# Minibinder mutations against Arabidopsis 5-MMP

A methionine on a β-strand lies at the heart of this site on metalloendoproteinase 5-MMP from Arabidopsis thaliana, with hydrophobic side chains, histidines and loops around it. The binder is a helical protein of 78 residues. All structures and binding outcomes here come from computation, not experiment.

Target sequence: YSFFPGKPRWPKRKRDLTYAFAPQNNLTDEVKRVFSRAFTRWAEVTPLNFTRSESILRADIVIGFFSGEHGDGEPFDGAMGTLAHASSPPTGMLHLDGDEDWLISNGEISRRILPVTTVVDLESVAVHEIGHLLGLGHSSVEDAIMFPAISGGDRKVELAKDDIEGIQHLYGGNPNGDGGGSKPSRESQSTGGDS

Starting binder: QDELDEDLPPQMLAIFSKNPELRAMFLRNRRRYYSGKVTLDQLREKALEYMDSDKPYFGFYVIFLIKILEHKEAEKNQ

At the start, binder helix 5 lays F60, Y61 and F64 across the strands around target M93 and H95, while its K67 hydrogen-bonds to a target loop. Helix 2 meets target H85, and helix 4 meets target L57. Mutations are always in the binder, and each trial is compared with the parent, the best design so far.

1. What do M12H and I15V do in helix 2? The modelled interaction stays about the same, and the parent is kept. Where M12 has no steady contact, H12 hydrogen-bonds to target T91, while position 15 leaves target H85 and H95 for D72. The binder shifts and helix 5 loses target Q24, F66 and E69, so gains may cancel losses.

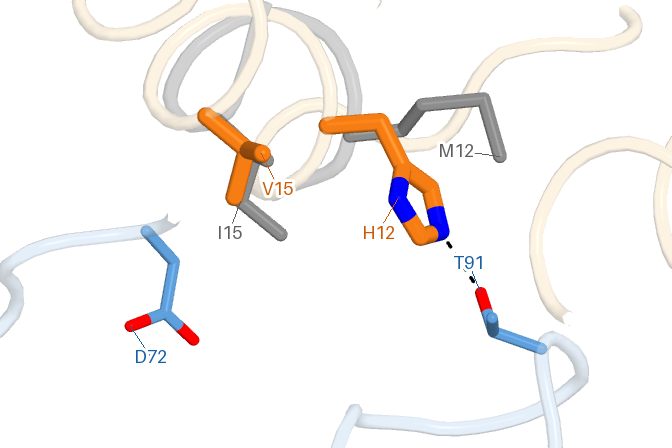
I15V and M12H near target D72 and T91, with the old binder laid onto the new pose, old side chains gray, new ones orange and target residues blue. These views use one predicted model apiece and draw its polar contacts as dashes; the discussion ignores those that don't recur across predictions.

2. How does the binder fare with Q11L and R44V? It is expected to be a weaker binder, so both are dropped. L11 keeps target H85 and adds A86, but V44 only grazes target L57, which R44 rests against. Binder L48 also loses that leucine. Reduced packing may outweigh any relief from removing a positive charge near target R58.

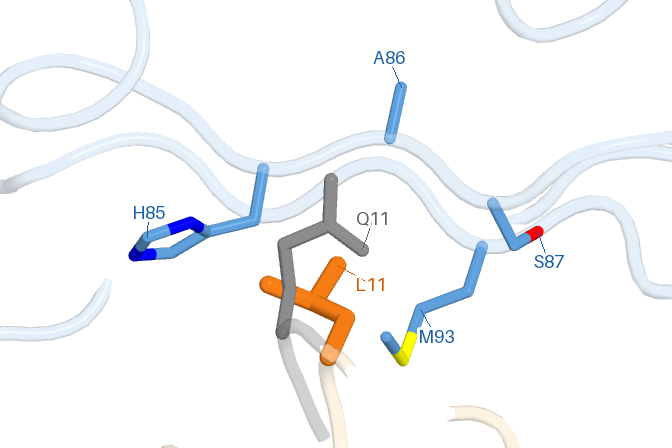
Q11L with target H85, A86, S87 and M93.

3. What follows from I15Y and I63W? The modelled interaction gets far weaker, and the parent stays. I15 normally touches target H85 and H95, and I63 touches target I56 and L57. The larger rings may not fit, but no reliable pose emerges to show this.

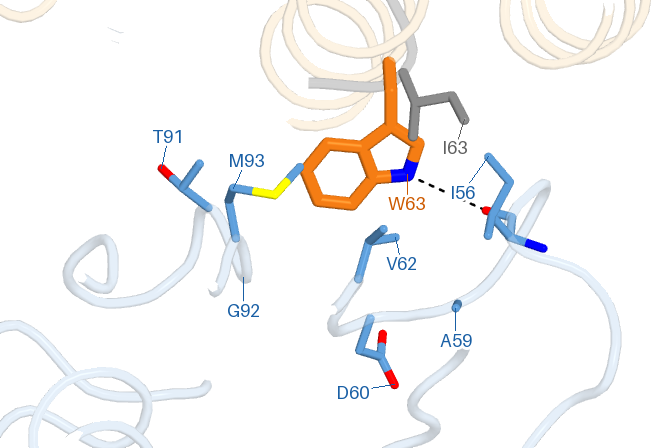
I63W with target I56, V62, M93 and their neighbours.

4. What if M12H is paired with A14P? This is expected to be a slightly stronger binder and becomes the parent. Position 12 gains a contact with target H85, and binder F64 reaches target S87. Neither A14 nor P14 steadily touches the target. Proline might settle the start of helix 2, though its share is not isolated.

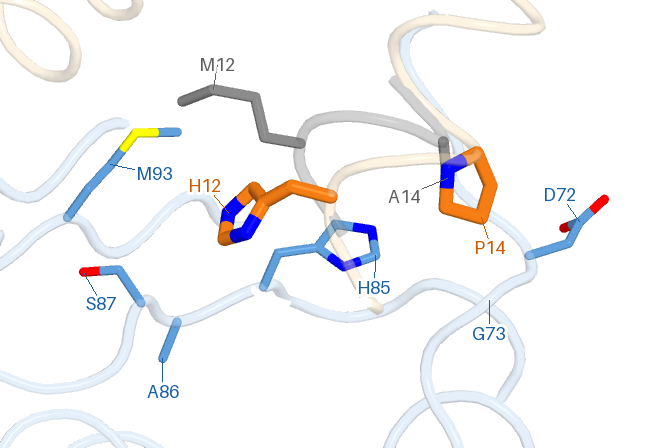
M12H and A14P near target D72, G73, H85, A86, S87 and M93.

5. How do I15V, R44K and Y57L act together? The modelled interaction gets stronger, and all three carry forward. V15 sits against target H85 and H95, which the parent's I15 only brushes, and K44 keeps the contact with target L57. Binder position 57 retains target F66 and trades H95 for E69. Binder H12 also gains a hydrogen bond to the backbone of target H85, suggesting that smaller side chains let the helices seat more closely.

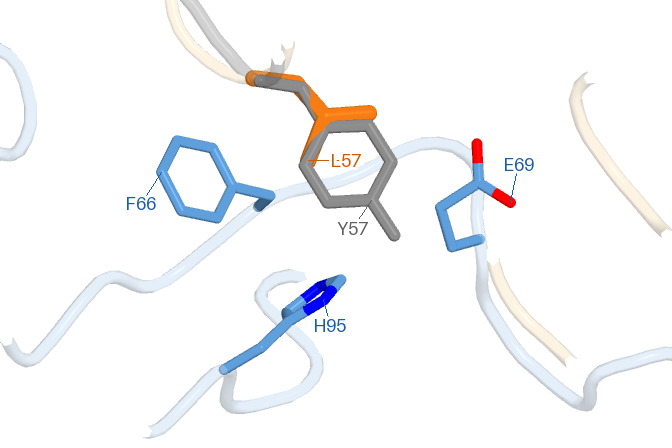
Y57L with target F66, E69 and H95.

6. What comes of K44L, F60W and I63W? A far weaker binder is expected, so none is kept. In the parent, K44 meets target L57, I63 meets target I56, L57 and M93, and F60 lies over target V62, G64, F66 and M93 to H95. Tryptophans could overfill this core, although the variant cannot be placed with confidence.

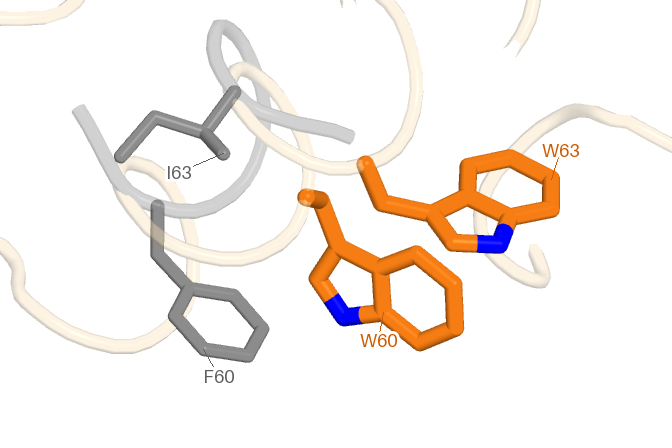
F60W and I63W, with the old binder laid onto the new pose and no target residue near enough to draw.

7. Do P14H, Y61T and K67V change the picture? The modelled interaction becomes far weaker, leaving the parent in place. There, P14 touches target H85, Y61 hydrogen-bonds to target H95, and K67 hydrogen-bonds to the backbone of target A59 and D60. The new pose is uncertain, but valine's side chain cannot make those bonds, and threonine probably lacks tyrosine's reach.

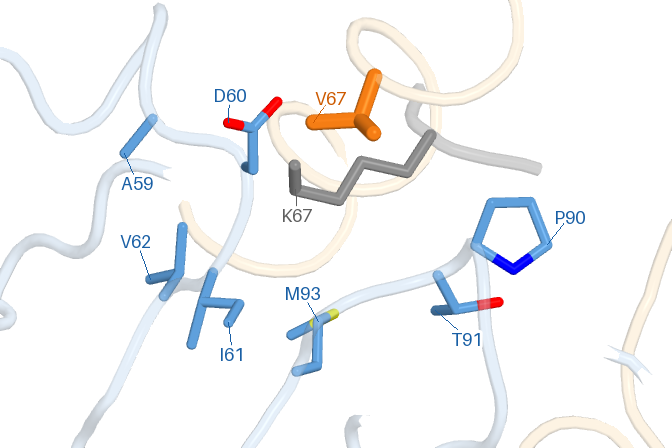
K67V with target A59, D60, M93 and nearby residues.

8. What happens with V15I and L57F? The variant is expected to be a weaker binder and is set aside. F57 adds target H70 and H95 to F66 and E69, but I15 loses target H95. Binder H12 and P14 both leave target H85, breaking H12's hydrogen bond. The added bulk may push helix 2 out of position.

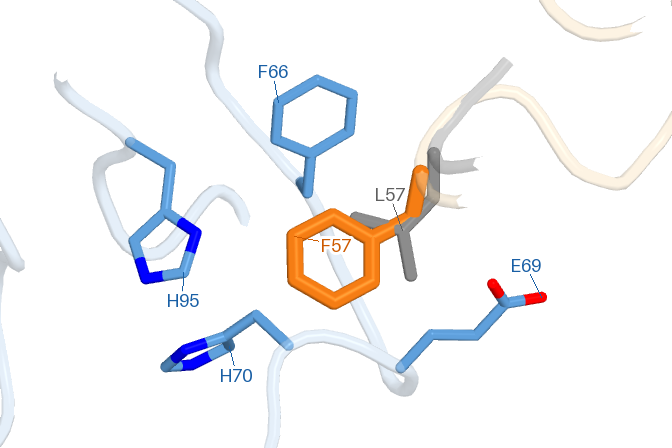
L57F with target F66, E69, H70 and H95.

9. Where do E6R and F64M lead? The modelled interaction gets slightly stronger, making this the new parent. Position 6 has no steady target contact before or after. M64 keeps target T91 and M93 but gives up S87. A flexible side chain may fit more comfortably, though the contacts do not explain the gain.

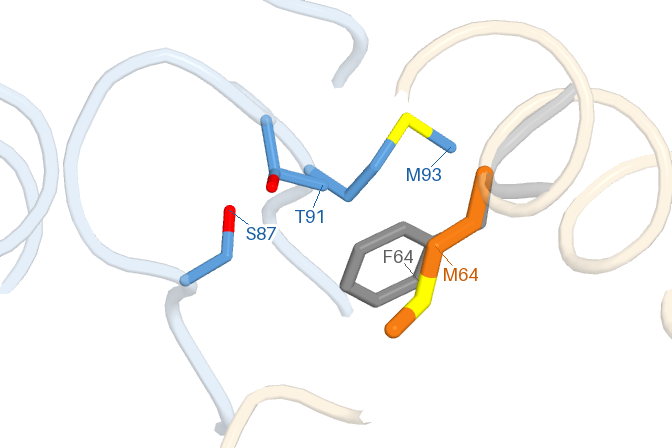
F64M with target S87, T91 and M93.

10. How does helix 5 take F60V, I63M and K67Y? The design is expected to be a far weaker binder and is discarded. No dependable pose is found. Valine would cover less of the target strands than F60, and tyrosine is unlikely to reproduce K67's bonds to target A59 and D60. The effect of replacing I63 beside target I56 and L57 cannot be separated.

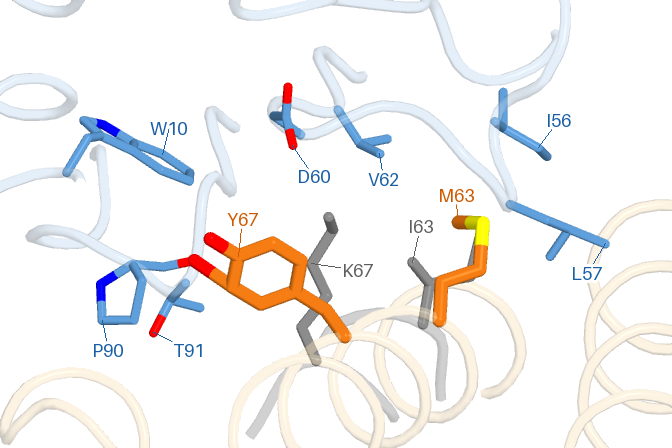
K67Y and I63M with target residues including I56, L57, D60 and P90.

11. What is the effect of S35A and K46I? Predicted binding is essentially unchanged, and the parent remains. Neither position steadily contacts the target in either form. Elsewhere, binder K18 and N19 gain hydrogen bonds along target E69 to G71, perhaps offset as P9 loses its contact and H12 its hydrogen bond with target S87.

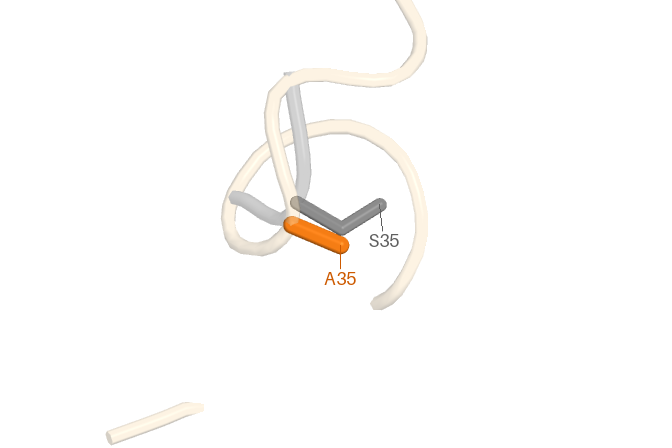
S35A, with no target residue near enough to draw.

12. What about P56I and K67S? The modelled interaction gets far weaker, and neither is retained. The parent's P56 rests on target Q24, while K67 lies along target M93 and bonds to the A59 and D60 backbone. Serine is probably too short to substitute, but without a trustworthy pose, losing the proline remains another explanation.

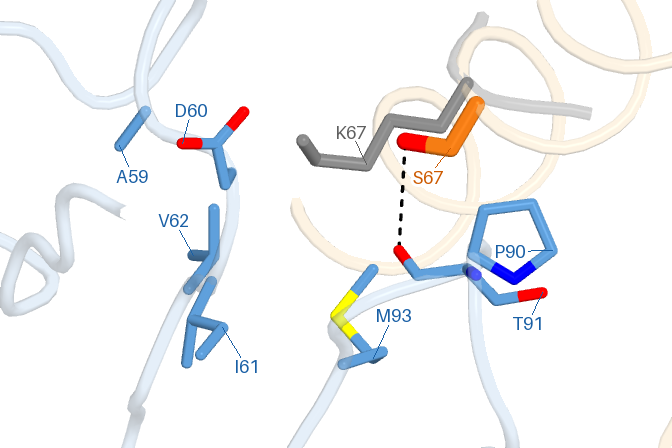
K67S with target A59, D60, M93 and surrounding residues.

13. How do P9Q, Q11W and K18H compare with the parent? The modelled interaction is about level, so they are not adopted. Position 9 moves from target S87 and T91 to P5. W11 keeps target F4 but exchanges H85 and A86 for H132 and H138. H18 hydrogen-bonds to target G71, whereas K18 only skims that loop. Binder H12 loses its bonds to target H85 and S87, which may cancel the gains.

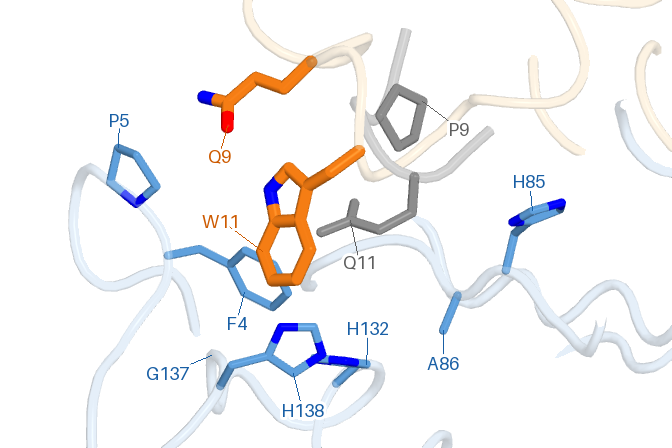
Q11W and P9Q with target residues including F4, P5, H132 and H138.

14. What do M51W and F60V bring? They give what is expected to be a far weaker binder, and the parent stands. M51 normally touches target I56, and F60 covers the strands. The variant has no clear pose, but the result echoes trial 10, hinting that valine cannot replace the ring. Crowding by W51 may also contribute.

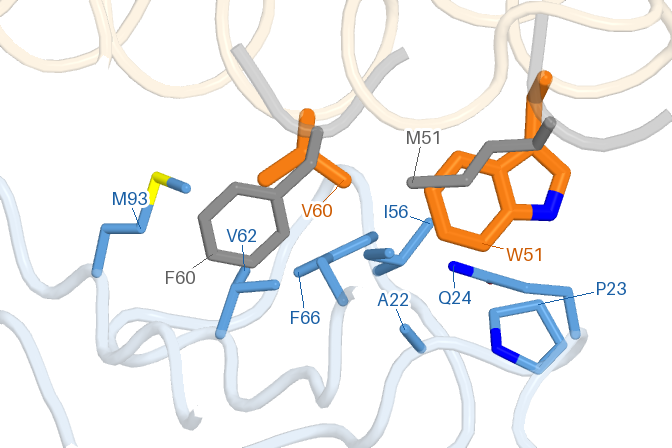
F60V and M51W with target residues including Q24, I56, V62, F66 and M93.

15. What results from H12S and K44L? The modelled interaction gets far weaker, so both are rejected. H12 nestles against target H85, S87 and M93 and hydrogen-bonds to their backbone, whereas S12 makes no steady contact. L44 still touches target L57, making the lost histidine the likelier cause, although K44L is never tested alone.

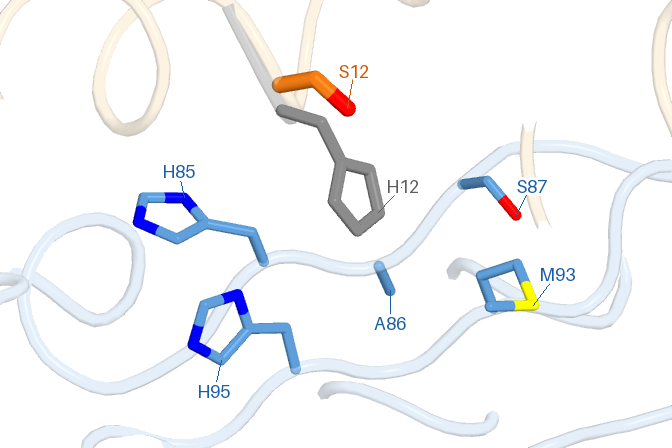
H12S with target H85, A86, S87, M93 and H95.

The best design overall comes from trial 9 and carries E6R, M12H, A14P, I15V, R44K, Y57L and F64M. It is expected to be a far stronger binder than the start, with moderate confidence in its predicted interface.

Final binder: QDELDRDLPPQHLPVFSKNPELRAMFLRNRRRYYSGKVTLDQLKEKALEYMDSDKPLFGFYVIMLIKILEHKEAEKNQ

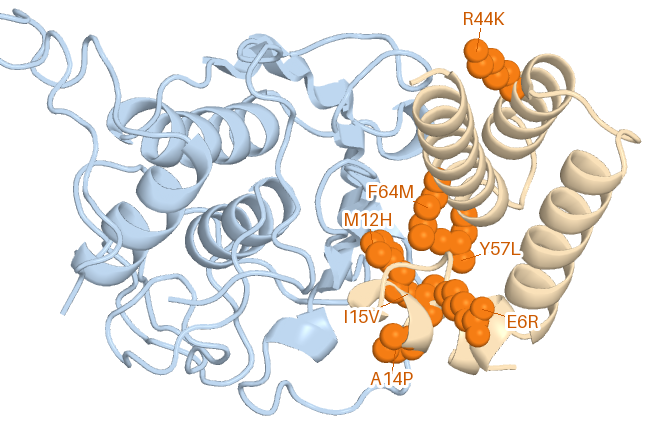
The final complex, with the target pale blue, the binder pale orange and side chains that differ from the start as orange spheres.

Against this target, the predictions favor a hydrophobic face on binder helix 5: phenylalanine at 60, isoleucine at 63 and methionine or phenylalanine at 64, all around target M93. They also favor polar side chains that reach their hydrogen-bond partners, with binder K67 and H12 meeting target backbone and Y61 meeting target H95. Compact binder V15 and L57 do well together, alongside lysine at 44. Most mutations come in groups, so these preferences are inferences. The predictions discourage tryptophan at 63, resizing F60, replacing K67 or shortening H12, and new peripheral contacts bring no predicted gain when they cost H12 its hydrogen bonds.